Changing a minibinder against a cupin domain-containing protein

Our target was a cupin domain-containing protein from Gammaproteobacteria.

Target sequence: MALVLNVQNAIIPEHKHEHETATSILKGSLKLTVNNRIVYLHAGDSFIIPSWAVHHAIALEPSEVIDVYTPVREDYVARQNGVIKTYL

Starting binder sequence: SRELVTHTLQAPPGISRSRARAAANAVARALEELEGARLLQARIERRRTPDGNIFVTRMTFRRLN

Structure prediction before any mutation:
């Protein structure tokens, strides 16, 4: 997991990545855009960003966010016998 | 200090129940890690299905500062 601290109006630039992410708001609020869909998230809200979904966000107020990576790959499940951690 | 916040999980259309469950479980574990580090207080309610899967049924938390 990654802990992200944003000042008001901080811009998380447009990007994509292989790992599916649950973006969870602990404090503050985000305007999140995922594949052209706008979602407003406040403290207590999480949103599942699918693998390879293009996304960006703007912090609407000072915010504390955790990005949690979820295991969605068959190779991750097969590796649990060997205890493979997803890189964060 | 603040009030208890109830967690709500949102997703794009078509997300499978299995993926939503995995995401909720991942968030619950993250909240428990932050509680162990004393950054928040968390309450995680879980239910086991007959086939052995664990569902998070409710998550609530409160910031400690």

Every structure and every effect on binding that follows was computed, and none was measured.

We began with A26G, in the binder's helix, where the alanine just brushed the target's V68, Y69 and T70. For this variant, we expected binding to be weaker than the starting design's. Glycine kept only a faint contact with V68, although the binder's A22 now met the target's P71. Removing the methyl group probably gave up a little nonpolar contact, so the starting design remained the current lead.

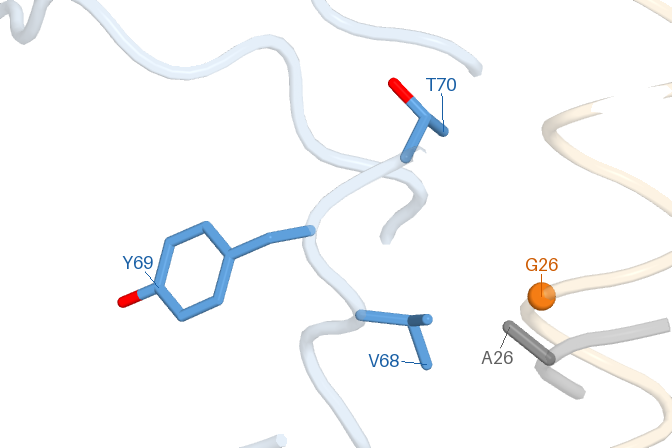
A26G beside the target's V68, Y69 and T70, with the old side chain gray, the new one orange and target residues blue. Throughout, dashed lines are the polar contacts of just the one model drawn; the description keeps to bonds found in a majority of the models.

Round two combined A26D with A11V, on the binder's first strand, where A11 rested on the target's I48. The complex was predicted to hold together far less tightly than with the current lead. V11 still met I48 and D26 lay against T70, but the binder shifted, and its I15 and L40 lost the target's I48 and L26. A charge near the greasy V68 may have been costly, though we could not separate the two swaps.

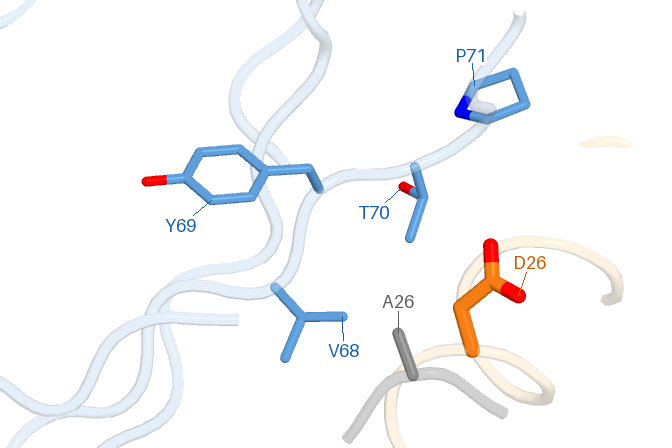
A26D with the target's V68, Y69, T70 and P71.

Next came two swaps in the helix, R19Y and V27N. R19 formed a salt bridge with the target's E20, and V27 grazed the target's A22, S24, S46 and V68. This variant was one to drop, with much worse predicted binding. Y19 hydrogen-bonded to E20 and leaned on I48, while N27 met A22 and hydrogen-bonded to S24. The binder moved, and its A11 and I15 came off I48. Perhaps the new hydrogen bonds could not repay the loss of a charge pair and a nonpolar side chain.

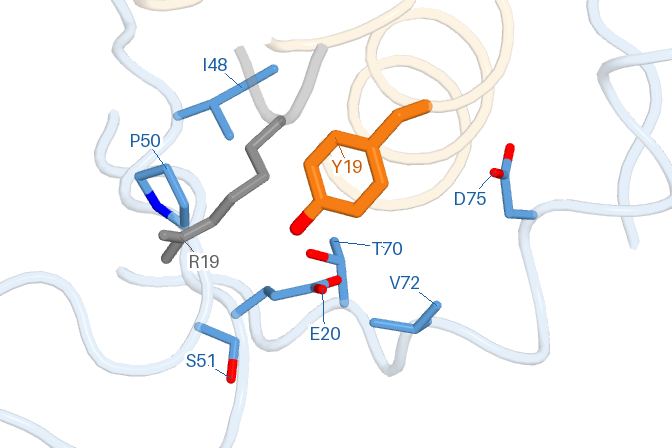
R19Y, with the old binder laid onto the new pose, near target residues including E20, I48 and P50.

Round four tried H7R on the first strand, where the histidine lay against the target's S46 and hydrogen-bonded to it. The verdict was sharply reduced binding in the model, and the variant could not be placed on the target with confidence. A long, charged arginine may suit this spot less well than a compact ring.

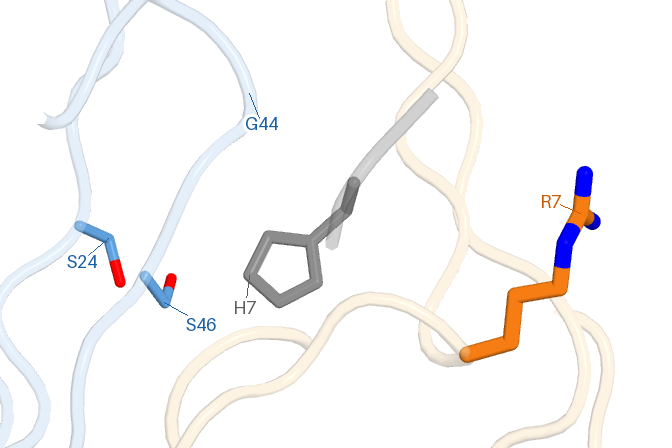
H7R, with the variant laid onto the earlier design's pose, near the target's S24, G44 and S46.

Then we turned to I44M, on the binder's second strand, where the isoleucine had no lasting contact with the target. We expected binding to be far weaker than the current lead's. Methionine made no lasting contact either, so the interface did not explain it. Branched side chains favor strands, and the swap may have unsettled the binder's own fold.

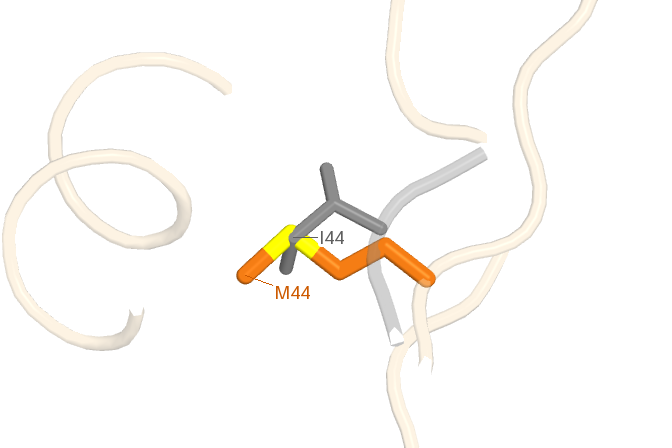
I44M, with no target residue close enough to draw.

Round six was A30I, further along the helix, where the alanine sat against the target's M1. The modelled complex bound far less tightly than the current lead's, and no reliable arrangement emerged. Isoleucine is bulky close to the backbone, and there was probably too little room for it between helix and target.

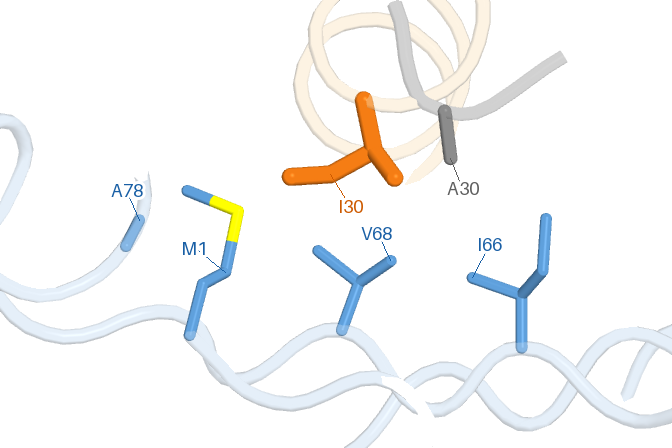
A30I with the target's M1, I66, V68 and A78.

Round seven paired A11D on the first strand with A23L in the helix. Both alanines touched the target's I48. We dropped this variant, as it was predicted to bind much worse, and its position on the target was uncertain. Either a charge beside I48 or crowding from the larger leucine could have been responsible.

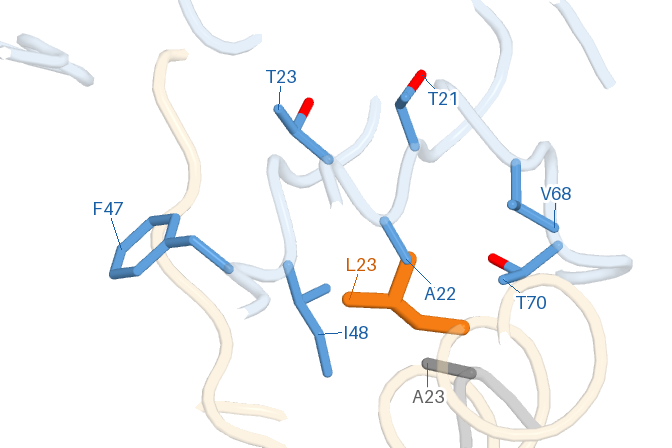
A23L, with the variant laid onto the earlier design's pose, near target residues including A22, F47, I48 and V68.

We returned to the binder's H7, and its hydrogen bond to the target's S46, with H7Q. The computed verdict was reduced binding. Glutamine kept that bond and lay against G44, and the binder's T8 gained a hydrogen bond to the target's D45. So a bond to S46 was not enough, and the shape of the histidine ring may have mattered.

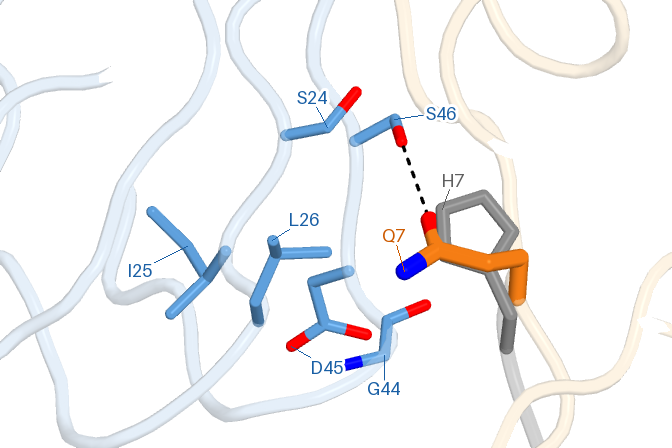
H7Q among target residues including G44, D45 and S46.

Round nine tried A30G, at the helix position resting on the target's M1. Here we expected binding to be stronger than the current lead's. Glycine hardly touched M1, and the binder settled differently. Its H7 moved its packing from the target's S46 to G44, its L9 gained F47, its I15 traded I48 for P50, and its A11 eased off I48. Together with the isoleucine result, this suggested that less bulk here let the binder seat itself better. The A30G variant became the current lead.

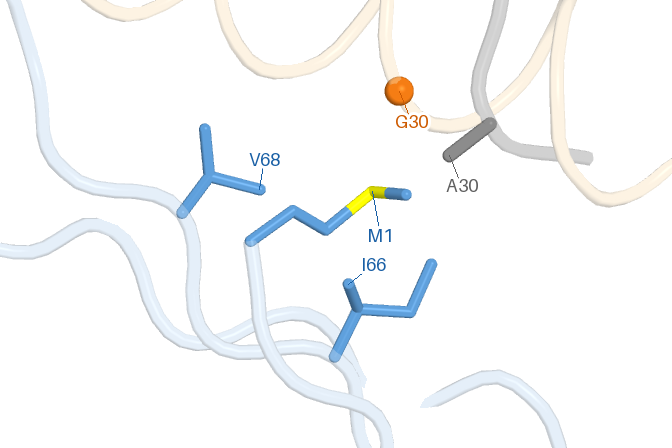
A30G with the target's M1, I66 and V68.

On that background we tried H7R together with N25D in the helix. H7 now lay against the target's G44 and still hydrogen-bonded to S46, while N25 touched the target's I84. The complex was predicted to bind less tightly than the current lead's. The binder shifted, R7 kept G44 without the hydrogen bond, and D25 had no persistent partner. That fitted the earlier result with arginine, but the aspartate could have contributed too.

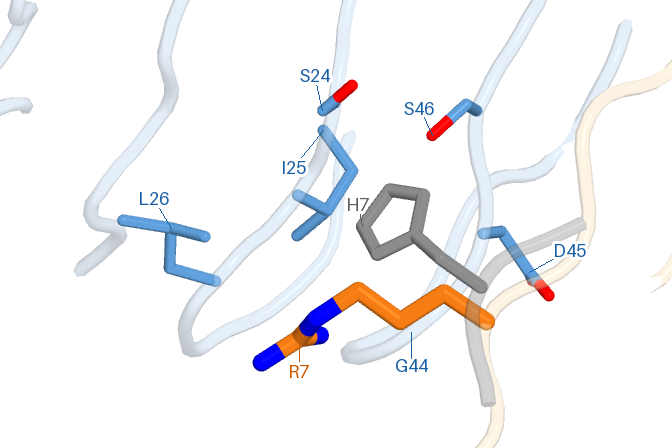
H7R among target residues including S24, G44 and S46.

Round eleven was I15V, in the loop leading into the helix, where the isoleucine leaned on the target's P50. It brought no gain and no loss to speak of in predicted binding. Valine only skimmed I48 and P50, while a shift brought the binder's L34 against the target's M1. Those changes may have balanced out, and we kept isoleucine.

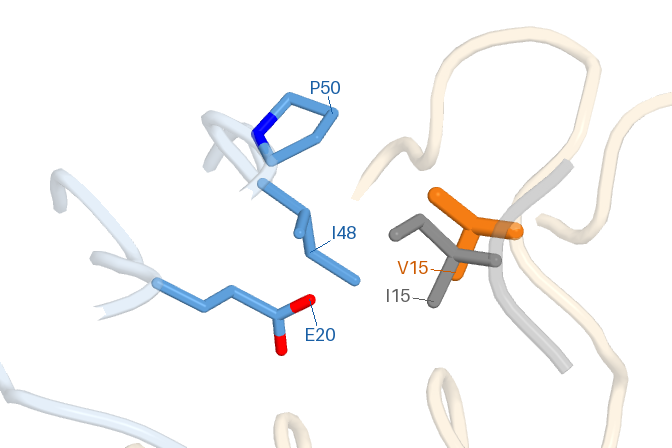
I15V with the target's E20, I48 and P50.

Next was A22W, at a helix alanine that lightly touched the target's P71. The verdict was essentially unchanged binding in the model. Tryptophan lay against the target's T70, but the binder moved and its A23 lost that same residue. The large ring seemed to exchange one contact for another, and the current lead stood.

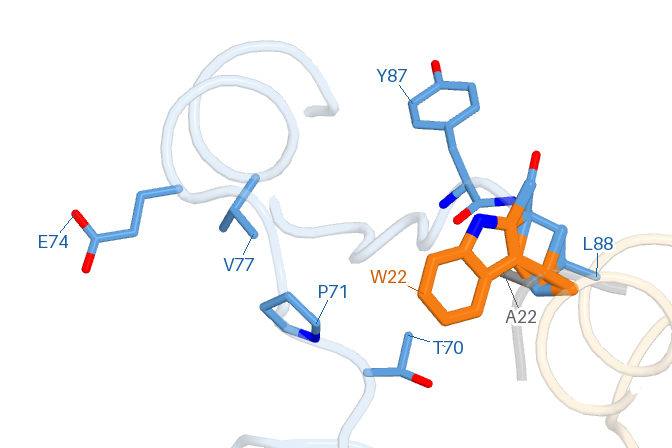
A22W near target residues including T70, P71, Y87 and L88.

Round thirteen made A37L on the second strand, where the alanine had no regular contact with the target. We expected this variant to bind more strongly than the current lead. Leucine had no such contact either, but the binder shifted, bringing its L34 onto the target's M1 and its E35 onto L26. Its H7 lost the hydrogen bond to S46, which was apparently dispensable. The effect was presumably indirect, perhaps through packing within the binder. We carried A37L forward alongside A30G.

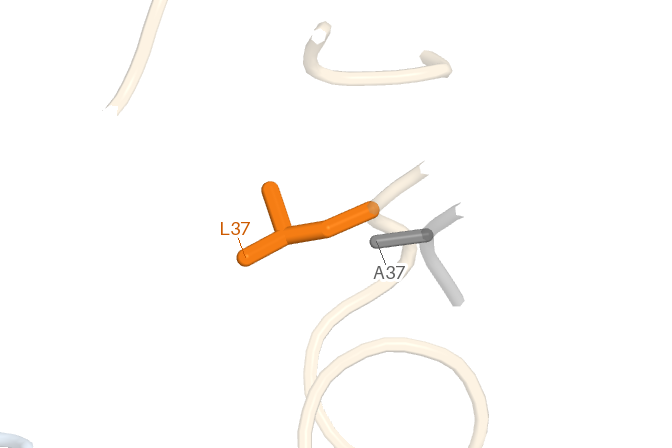
A37L, with no target residue near enough to show.

Then came L9Y, in the middle of the first strand, where the leucine nestled against the target's S46, F47 and I48. The complex was computed to bind far less tightly than the current lead's, and the binder found no dependable placement. Tyrosine's rigid ring and polar hydroxyl were probably too much for a snug site that suited leucine.

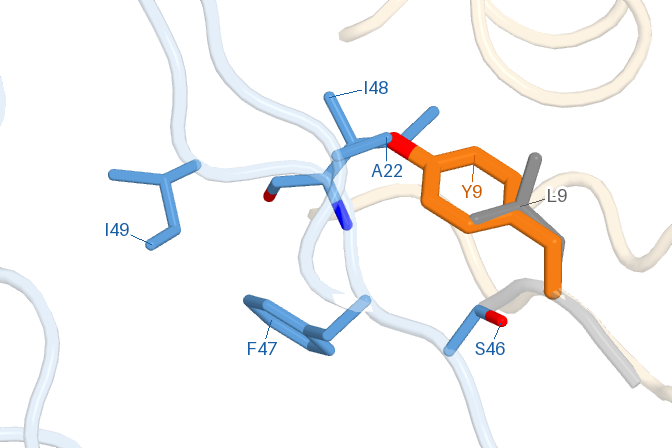
L9Y, with the variant laid onto the earlier design's pose, near target residues including S46, F47 and I48.

Round fifteen combined A11M and P12G, where the first strand runs into the loop. A11 only grazed the target's I48, while P12 lay against F47, I48 and P50. This was a variant to drop, with far worse predicted binding and no trustworthy model of the complex. Glycine removes both proline's nonpolar ring and its stiffness, which may have loosened the loop, but methionine's bulk could also have played a part.

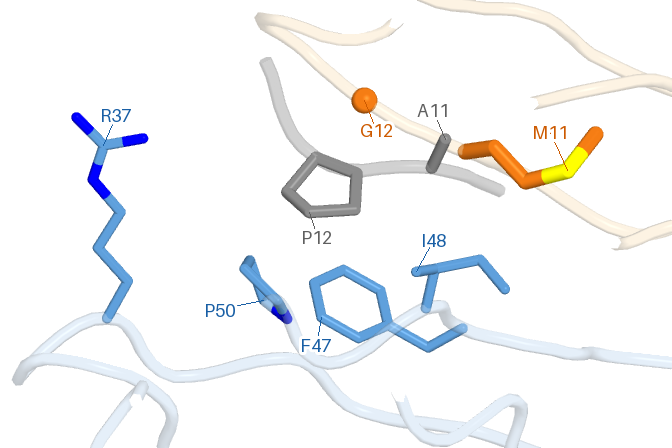
P12G and A11M with the target's R37, F47, I48 and P50.

We next tried E35S at the end of the helix, where the glutamate rested on the target's L26. The computed verdict was about the same binding. Serine made only slight contact with L26 and I66, while a shift brought the binder's E33 against the target's M1. Glutamate's length and charge seemed to matter little here, and the current lead stayed as it was.

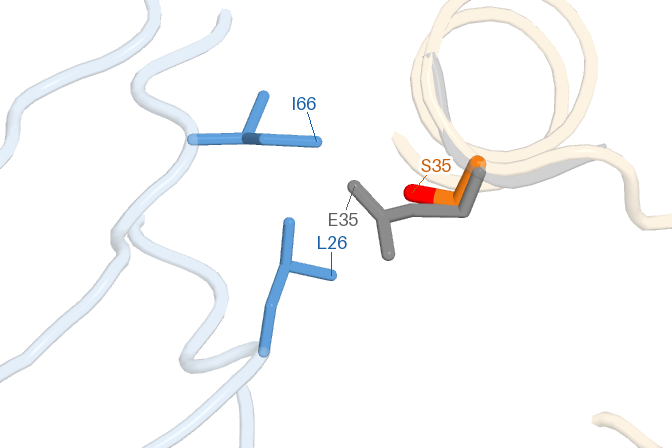
E35S, with the old binder laid onto the new pose, beside the target's L26 and I66.

Round seventeen made P12A on its own, replacing the loop proline that met the target's F47, I48 and P50. We expected binding to be weaker than the current lead's. Alanine still touched F47 and P50 and formed a backbone hydrogen bond with I48. The binder's A11 and I15 also gained I48, and its L34 reached the target's L88. Those added contacts did not explain the decline, so proline's value may have lain in holding the loop's shape.

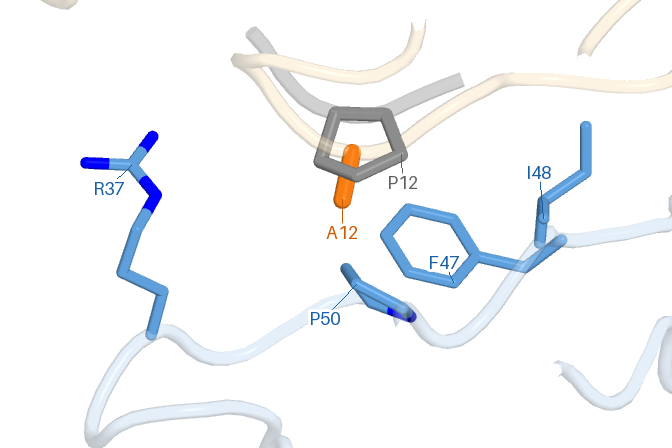
P12A with the target's R37, F47, I48 and P50.

Round eighteen paired A26M in the helix with Q41S on the second strand. A26 brushed the target's V68 and T70, and Q41 had no stable contact with the target. The complex was predicted to bind more tightly than the current lead's. Methionine settled against V68, while S41 also lacked a lasting partner. A flexible, nonpolar side chain reaching V68 would fit the earlier results with glycine and aspartate, but neither swap was tested alone. We kept both.

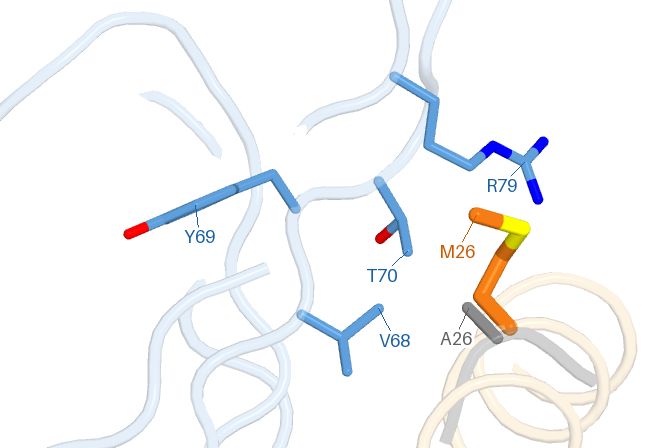
A26M with the target's V68, Y69, T70 and R79.

That variant, carrying A26M, A30G, A37L and Q41S, was the best overall. It had a confidently modelled interface and far better predicted binding than the starting design.

Final binder sequence: SRELVTHTLQAPPGISRSRARAAANMVARGLEELEGLRLLSARIERRRTPDGNIFVTRMTFRRLN

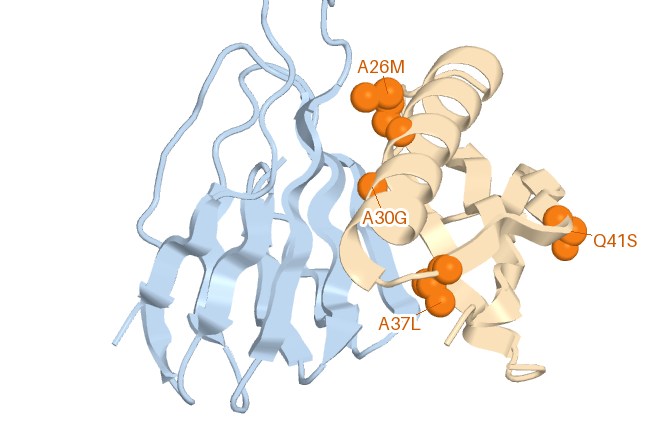
The whole final complex, with the target pale blue, the binder pale orange and the side chains that differ from the start as orange spheres.

So what did this target want? The predictions favored a binder strand paired with the target's own, through backbone hydrogen bonds from the binder's T8 and Q10 to the target's G44, S46 and I48. Around that pairing, they favored histidine at binder position 7, leucine at 9 against the target's S46, F47 and I48, and a rigid proline at 12 against F47, I48 and P50.

Along the binder's helix, the best model kept R19 paired with the target's E20, a small A23 against I48, and L34 against M1 and I66, though none of these was changed alone. The predictions favored glycine at binder position 30 and, less certainly, methionine at 26 to reach the target's V68. Binder positions 15, 22 and 35 tolerated the swaps tried, and leucine at 37 helped without a steady contact of its own.

They argued against arginine or glutamine at binder position 7, tyrosine at 9, replacing proline 12, glycine at 26 and bulk at 30. Aspartate at 11 or 26 looked unpromising, but appeared only in paired swaps. Finally, the binder's I44 was best left alone, a reminder that predicted binding could depend on residues with no lasting contact with the target.